Mutating a nanobody against an MDMPI C-terminal domain-containing protein

The target is an MDMPI C-terminal domain-containing protein from Thermomonosporaceae, possibly a single domain of it, and the binder is a 114-residue nanobody (VHH). The structures here are models, and every effect on binding comes from calculation, with nothing measured at the bench.

Target sequence: MDDGRTPELRLAALAAHLSARRLDVGLDSRGLRVRKAQAKGHVEDTISCRVRPEDGGRLWYFTSGGEPIAPADRVTDAAVFVLGHLAGEGR

Starting design: QVQLVESGGGLVQVGGSLRLSCVVSGSISSIFRMGWYRQAPGKRREMVADILSDGRTIYAGSVKGRFTISRDNAKKTSYLQMNNVKPEDTGVYYCRLLSDRQYWGQGTQVTVSS

The predicted pose of the binder on its target:
Amino acid sequence: MDDGRTPELRLAALAAHLSARRLDVGLDSRGLRVRKAQAKGHVEDTISCRVRPEDGGRLWYFTSGGEPIAPADRVTDAAVFVLGHLAGEGR
Amino acid sequence: QVQLVESGGGLVQVGGSLRLSCVVSGSISSIFRMGWYRQAPGKRREMVADILSDGRTIYAGSVKGRFTISRDNAKKTSYLQMNNVKPEDTGVYYCRLLSDRQYWGQGTQVTVSS
Repeated sequence: MDDGRTPELRLAALAAHLSARRLDVGLDSRGLRVRKAQAKGHVEDTISCRVRPEDGGRLWYFTSGGEPIAPADRVTDAAVFVLGHLAGEGR
Repeated sequence: QVQLVESGGGLVQVGGSLRLSCVVSGSISSIFRMGWYRQAPGKRREMVADILSDGRTIYAGSVKGRFTISRDNAKKTSYLQMNNVKPEDTGVYYCRLLSDRQYWGQGTQVTVSS
């Protein structure tokens, strides 16, 4: 069953991992919205999944700013990146 | 406790070369991504280069072709080879790794002089 290779299924897998890490997540046509509450508001980003030509056309997750996160078959690594990204690390 | 120790920063002439090293010490899980970020005065910290545990690399467009990142998984070390440096490469270079969480070094200054 080849259900893990479409961008939508890859975003859904990441959403599950981020939700398990207590992030507020929502999946829509623009991508995976992720949000983390802060002491004075919240931070958020929209994660996309698309082909990365530099890696043989394999699917990757990207920040809304276009920064490559991880190959989509490395979903746990992607979740760790997103947590650090929302904490403001690496701005 | 995890510590990142950068070395190799300093003064370098335009067109010259410099090699940065980052050694990870302490008890840490698998390191899936190691890399280098830099920050010039008055600018945001930006990604320079990253390398995944399987050797795949990511470069900022401004350094592609001039900088090379590598890692030694056994030594928990990343290297940034900076060739043909330019004045815009001046800044504080931070080692960053991703494992169970994100870890940052304290940074090392690189100054490109003419």

Residues are numbered sequentially along each chain, not by an antibody scheme. In the starting model, F32 of the binder's CDR1 and L98 of its CDR3 lie against a target helix, F32 at D77 and V80, and L98 at V80 and F81. Binder R33 forms a salt bridge with target E67, hydrogen bonds to the backbone of P68 and I69, and rests against F81.

CDR2 covers a neighboring patch, where binder L52 meets target W60 and P71, I58 meets W60 and P68, and the backbone of T57 hydrogen bonds to R52. Binder R56 pairs with target D55 and touches P71, but also sits near the like charges of R58 and R74, as binder D50 does near target E67. From the framework, Y37 hydrogen bonds to target E67, R45 makes a backbone hydrogen bond with R91, and W104 touches E89. This design is the first reference. Each variant is built on the current reference and compared with it.

With F32L, predicted binding is weaker. The binder's phenylalanine lies against target D77 and V80, and with leucine in its place the model cannot settle on a reliable pose. The broad ring may help seat this design on the helix, but there are no trustworthy new contacts to check that against. The reference is unchanged.

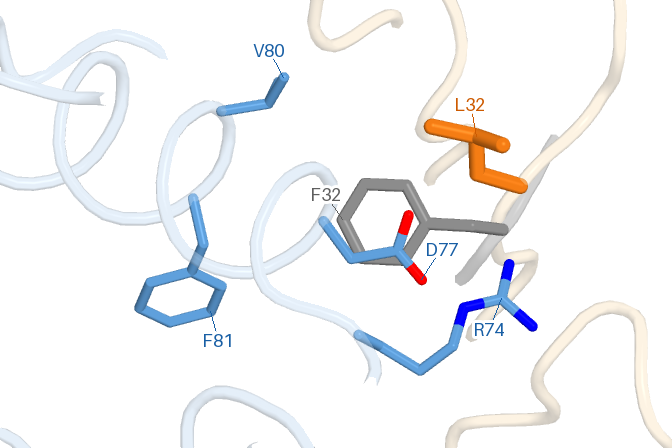
F32L beside target R74, D77, V80 and F81, with the old side chain in gray, the new one in orange and the target's residues in blue. Dashes in these pictures mark polar contacts in a single prediction; the discussion ignores those that don't recur across predictions.

L98G, in CDR3, comes out far ahead in the prediction. The leucine rests on target V80 and F81, whereas glycine only grazes F81, and the binder shifts its pose. Binder F32 now reaches target F81, R33 moves from F81 to W60, and D50 gains a salt bridge with R52. The hydrogen bond from binder Y37 to target E67 is lost, as is the contact of R56 with P71. The leucine seems to have held the binder in a poorer placement, which shows how a hydrophobic contact can look useful and still cost more than it gives. L98G becomes the reference.

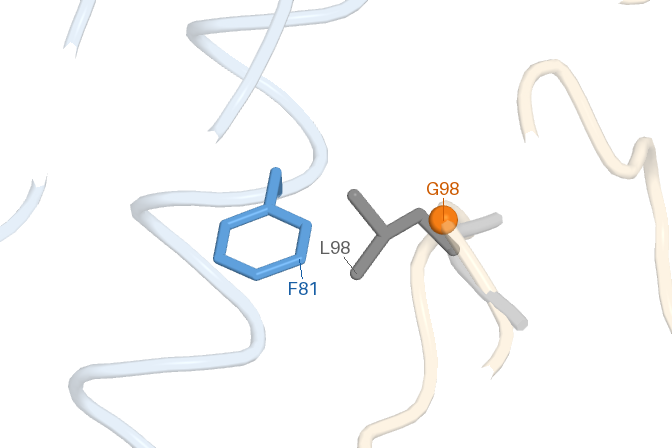
L98G near target F81, with the old binder superimposed on the new pose.

The modelled interaction gets much weaker with R33S. The arginine lies along target W60 and hydrogen bonds to the backbone of P68 and I69, while the short serine keeps no lasting contact. Other contacts go too: binder R56 against target D55, Q102 against G84, and a salt bridge from R96 to E67. Serine probably leaves a gap in the middle of the interface, offering neither reach to the backbone nor a nonpolar surface for the tryptophan. R33 stays.

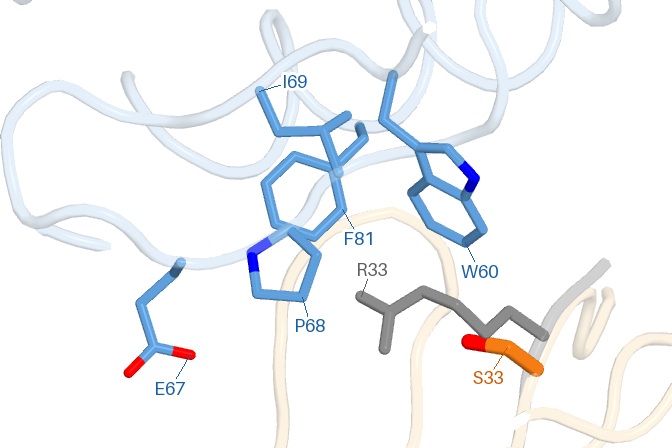
R33S with target W60, E67, P68, I69 and F81.

F32L, now on the L98G background, is expected to hurt considerably. In this pose the phenylalanine spans target A70, D77 and F81, whereas leucine touches D77 and V80. Binder D100 gains a backbone hydrogen bond with target G84, but R33 leaves W60, R56 no longer lies against D55, and Q102 leaves G84. The smaller side chain appears to seat differently on the helix and disturb its neighbors. The variant is dropped.

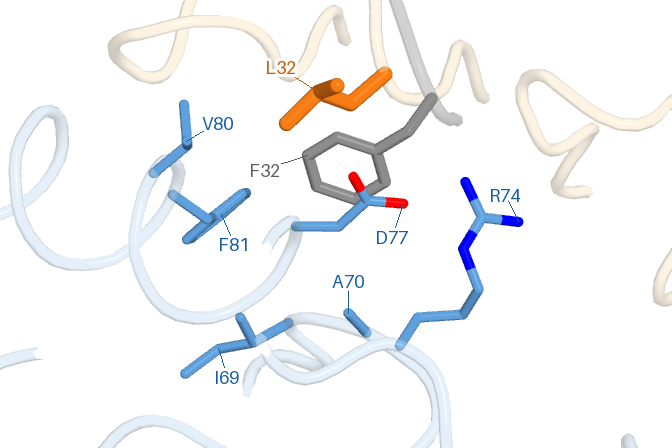
F32L among target I69, A70, R74, D77, V80 and F81.

D100S is computed to be favorable. Aspartate and serine both only brush target V80 and G84, so the difference shows up elsewhere. Binder Q102 gains hydrogen bonds to the backbone of target F81 and H85, while R56 loses its close contact with D55. A plausible reading is that a small neutral residue is easier to hold beside this uncharged stretch of helix than a carboxylate, which prefers water, and that CDR3 settles closer as a result. The reference now carries L98G/D100S.

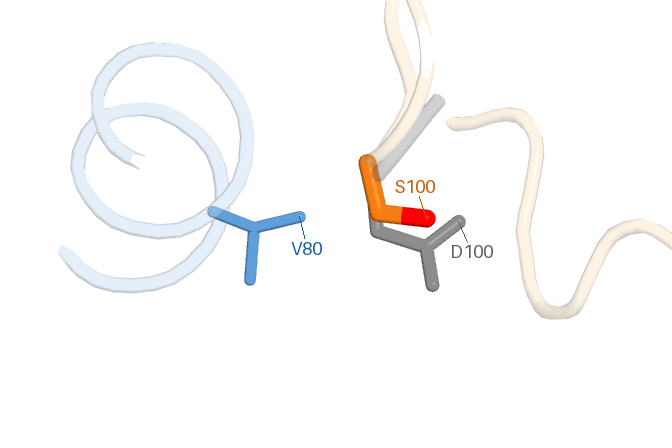
D100S next to target V80.

R96P falls far behind in the prediction. The arginine's salt bridge with target E67 disappears, and proline makes no consistent contact. Binder F32 slides from target F81 toward P71 and R74, R33 loses its hydrogen bond to the I69 backbone, and R56 comes away from R58. Losing the long polar side chain probably removes an anchor, and proline may also distort the base of CDR3. R96 is kept.

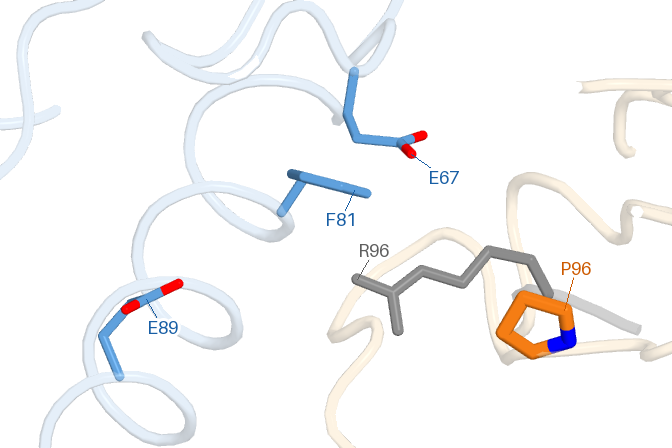
R96P with target E67, F81 and E89.

R101G leaves predicted binding about the same. The arginine has no regular partner on the target, and glycine just skims E89. Binder Q102 trades its hydrogen bond to the backbone of target H85 for a backbone hydrogen bond with E89. The side chain looks dispensable here and the exchange roughly even, so the reference stays as it is.

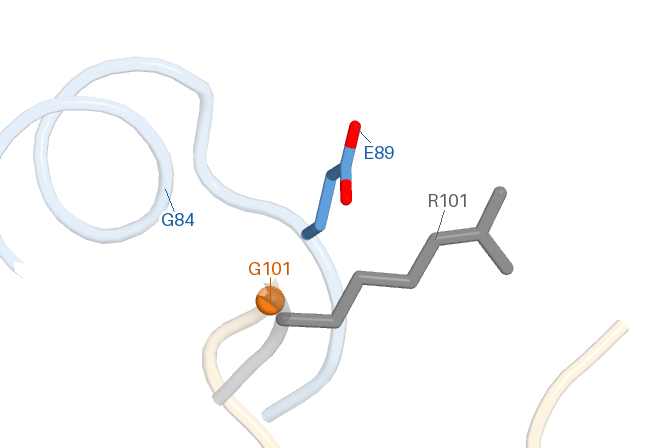
R101G near target G84 and E89.

On the L98G/D100S background, F32L makes the modelled interaction much weaker. The phenylalanine's contacts with target D77 and F81 give way to a leucine contact with V80. Binder R33 again leaves target W60, this time ending up near the like charge of R52, while binder R56 and I58 come away from target R58 and R52, respectively. In this setting the ring seems to help keep the adjacent arginine in place. The mutation is not kept.

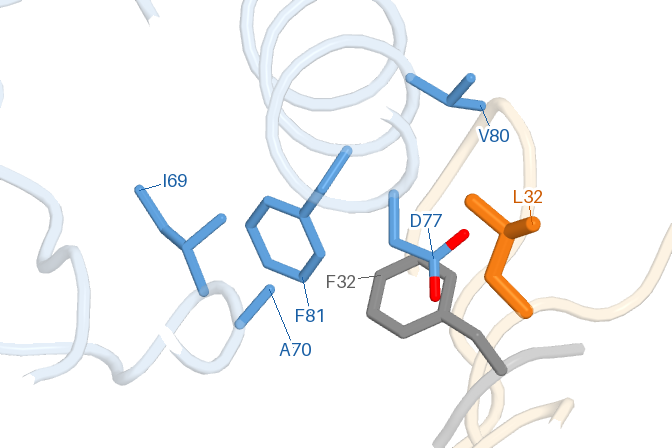
F32L with target I69, A70, D77, V80 and F81.

Predicted binding is far weaker with S99Y. The serine lightly touches target V80 and F81, and the much larger tyrosine does no more than brush F81 and G84. Meanwhile binder Q102 loses its hydrogen bond to the F81 backbone and its close fit against F81 and G84. The ring apparently finds no pocket and pushes the loop off the helix. S99 stays.

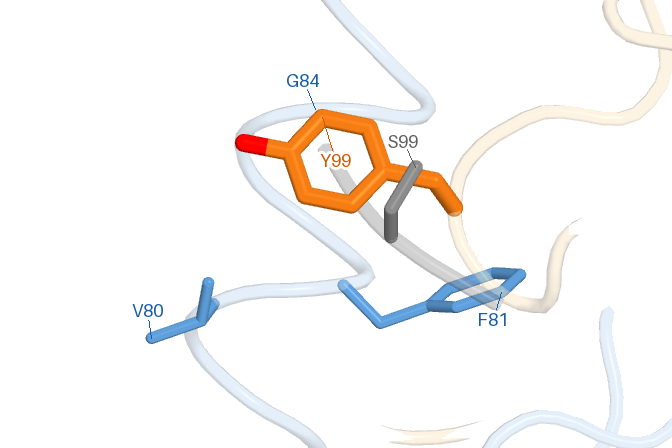
S99Y by target V80, F81 and G84, with the old binder overlaid on the new pose.

I28V/R33I/S99Y is computed to be strongly unfavorable. Binder position 28 is out of regular contact with either side chain. Isoleucine at 33 keeps the contact with target W60 but cannot make the arginine's salt bridge with E67 or its hydrogen bonds to the P68 and I69 backbone. Y99 only grazes target V80, and binder Q102 again loses its hydrogen bond to F81. Binder F32 also moves from target F81 toward P71 and R74, and framework M47 leaves E54. Since S99Y is predicted to be very costly alone, this result says little about the other two mutations. None is carried forward.

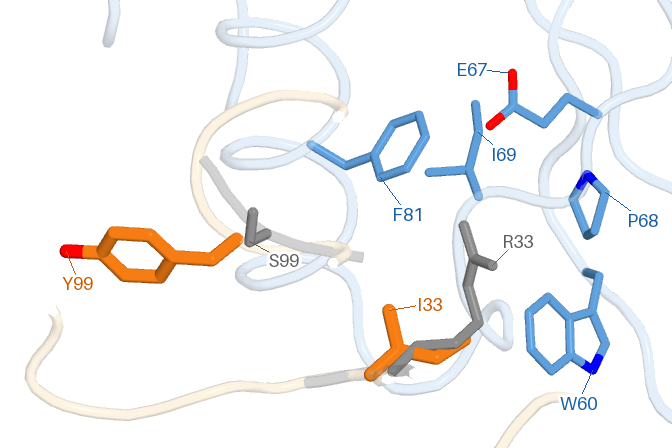
R33I and S99Y with target W60, E67, P68, I69 and F81.

F32L/R33I/R101G comes out ahead in the prediction. Leucine at 32 lies against target A70 and D77, where phenylalanine met D77 and F81. Isoleucine at 33 holds on to target W60 and gives up the arginine's polar contacts. Binder R96 exchanges its salt bridge with target E67 for a place against P68, hydrogen bonding to the backbone that R33 has vacated. G101 makes a backbone hydrogen bond with target F81, Q102 loses its own bond there and its contact with G84, and S100 gains a hydrogen bond to E89.

Alone on the same background, F32L is predicted to hurt badly and R101G to change little, so the mutations evidently depend on their company. Leucine may be acceptable at 32 once there is no arginine at 33 to keep in position, and glycine may let CDR3 bring its backbone to the helix. No one mutation can take the credit, and all three enter the reference.

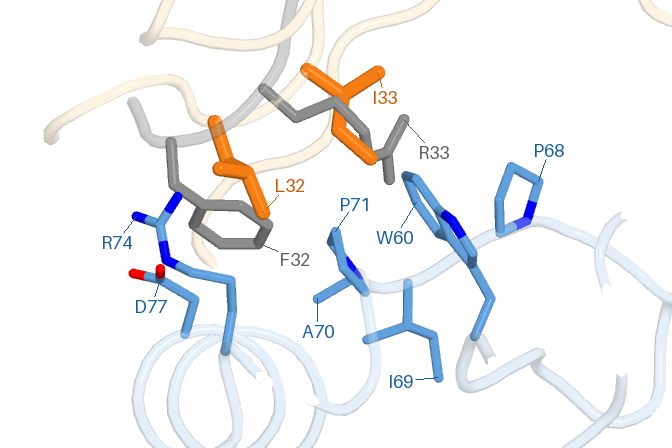
F32L and R33I with target W60, P68, I69, A70, P71, R74 and D77.

I58L makes no appreciable difference to the modelled interaction. Both side chains lie against target R52, E54, D55 and W60. This patch seems to accept a medium-sized aliphatic residue whichever way it branches. The reference keeps I58.

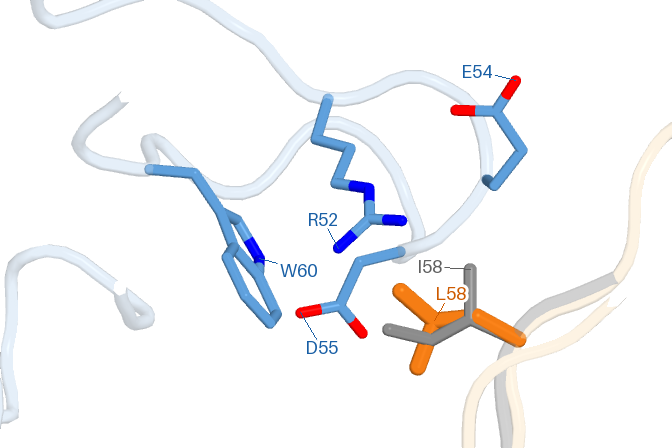
I58L against target R52, E54, D55 and W60.

G98N comes out about level with the reference. Glycine only grazes target F81, while asparagine rests against it and hydrogen bonds to the backbone of P68 and I69. The new bonds may merely repay the cost of taking an amide out of water. There is evidently room for a side chain here in the present pose, so size alone may not explain the earlier effect of removing leucine. G98 stays.

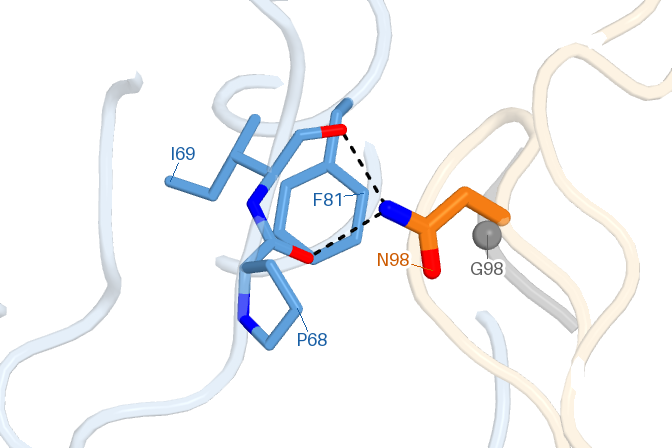
G98N with target P68, I69 and F81.

Predicted binding is essentially unchanged by S99T. Threonine, like serine, makes only glancing contact with target V80 and F81. An added methyl group seems to fit where the tyrosine ring earlier did not, but it brings no new interaction and is not adopted.

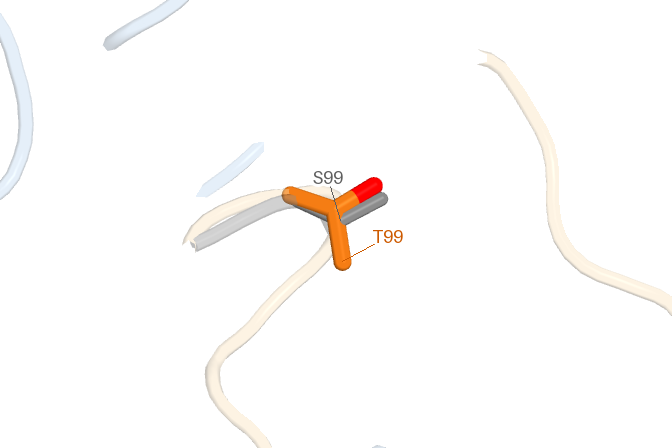
S99T, with no target residue near enough to be drawn.

L32F/I33E/G101R is expected to hurt severely. In the reference, these positions touch target A70 and D77, rest on W60, and bond to the F81 backbone, respectively, and the variant yields no dependable pose. F32 and R101 were both present in earlier references, which puts suspicion on the glutamate: it would bring a negative charge beside target W60 and close to E67. The mutations are not separated, however, so this remains a guess. The reference stands.

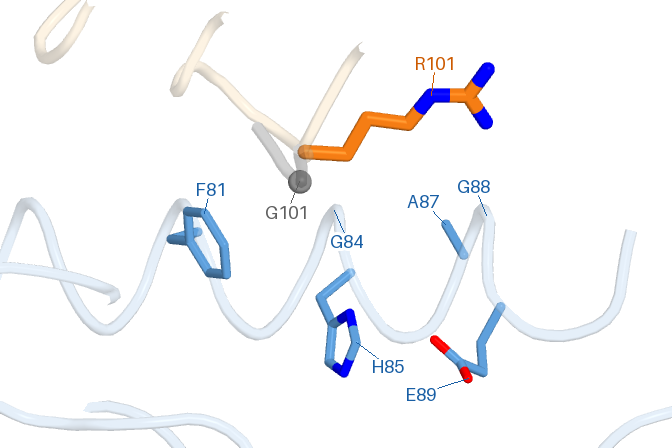
G101R with target F81, G84, H85, A87, G88 and E89.

The modelled interaction weakens sharply with L32M/R96Q/Y103K. Methionine keeps the leucine's contacts with target A70 and D77 and adds R74. Glutamine at 96 loses both the arginine's fit against target P68 and its hydrogen bond to that backbone. Lysine at 103 still touches target G90 but lacks the tyrosine's hydrogen bond to it, and binder Q102 loses its backbone bond with R91. The losses point toward positions 96 and 103 without showing how the cost divides. The variant is set aside.

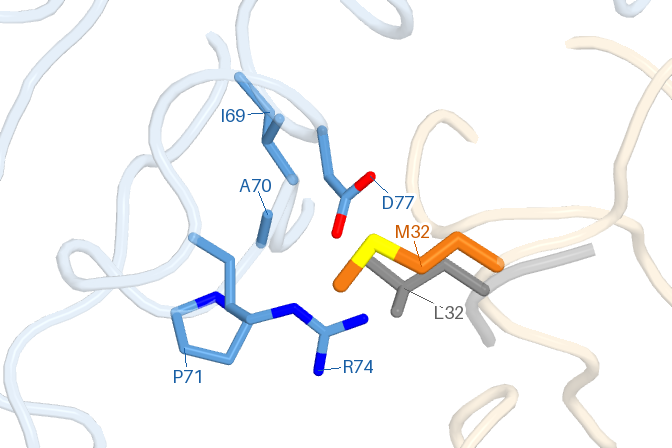
L32M among target I69, A70, P71, R74 and D77.

R96W/Q102Y/Y103H is also computed to be highly unfavorable. Tryptophan at 96 finds no stable contact to replace the arginine's hold on target P68. Tyrosine at 102 still lies against target E67 and F81 and hydrogen bonds to the P68 backbone, but the glutamine's backbone bond with R91 is gone. Histidine at 103 merely skims target E89 and G90, and binder M47 leaves E54. The one new bond to P68 apparently cannot offset these losses, though no single mutation can be blamed. The reference is unchanged.

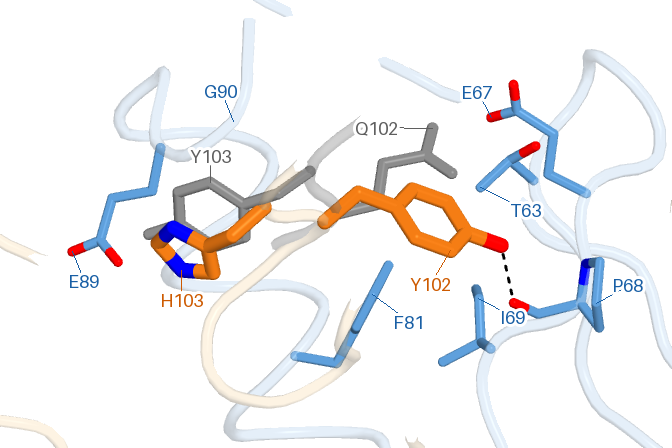
Q102Y and Y103H with target T63, E67, P68, I69, F81, E89 and G90.

With R96F alone, predicted binding is much weaker. Phenylalanine only brushes target P68 and cannot donate the arginine's hydrogen bond, and binder G101 loses its backbone bond with target F81. This variant isolates position 96 and agrees with those carrying proline, glutamine or tryptophan there. Arginine's combination of length, flexibility and a charged, hydrogen-donating tip probably anchors the base of CDR3. R96 is retained.

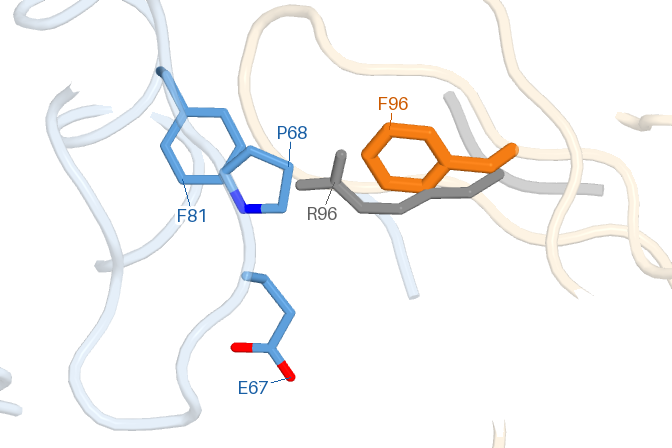
R96F with target E67, P68 and F81.

The best design overall is the reference carrying F32L/R33I/L98G/D100S/R101G. Its predicted binding is far stronger than that of the starting design, and its interface is modelled with confidence.

Final design: QVQLVESGGGLVQVGGSLRLSCVVSGSISSILIMGWYRQAPGKRREMVADILSDGRTIYAGSVKGRFTISRDNAKKTSYLQMNNVKPEDTGVYYCRLGSSGQYWGQGTQVTVSS

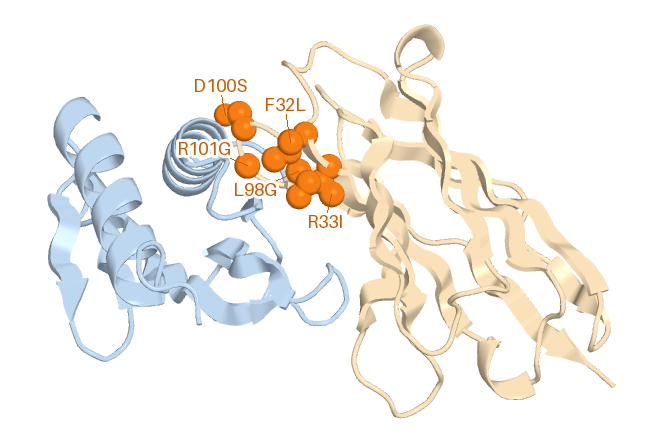
The whole final complex, with the target in pale blue, the binder in pale orange and the side chains that differ from the start as orange spheres.

For this target, the predictions favor medium-sized aliphatic side chains around its W60, supplied by binder I33, L52 and either isoleucine or leucine at 58. Salt bridges border that patch, from binder D50 to target R52 and from binder R56 to target D55, although neither position was varied. Binder position 32 needs a hydrophobic residue near target D77, chosen to suit its neighbors: phenylalanine alongside R33, or leucine in combination with I33 and G101.

In CDR3, the predictions favor arginine at 96, reaching the target's E67 and P68 loop, and small or modest polar residues along the helix that carries F81. That means glycine or asparagine at 98, serine or threonine at 99, serine at 100 and, in the final combination, glycine at 101. Binder Q102 and Y103 bond to the backbone of target R91 and G90 and look worth keeping, though they were changed only along with R96. The computed results argue against replacing R96, and against serine at 33, leucine at 98, tyrosine at 99 and aspartate at 100. Glutamate at 33 is also suspect, on less direct evidence.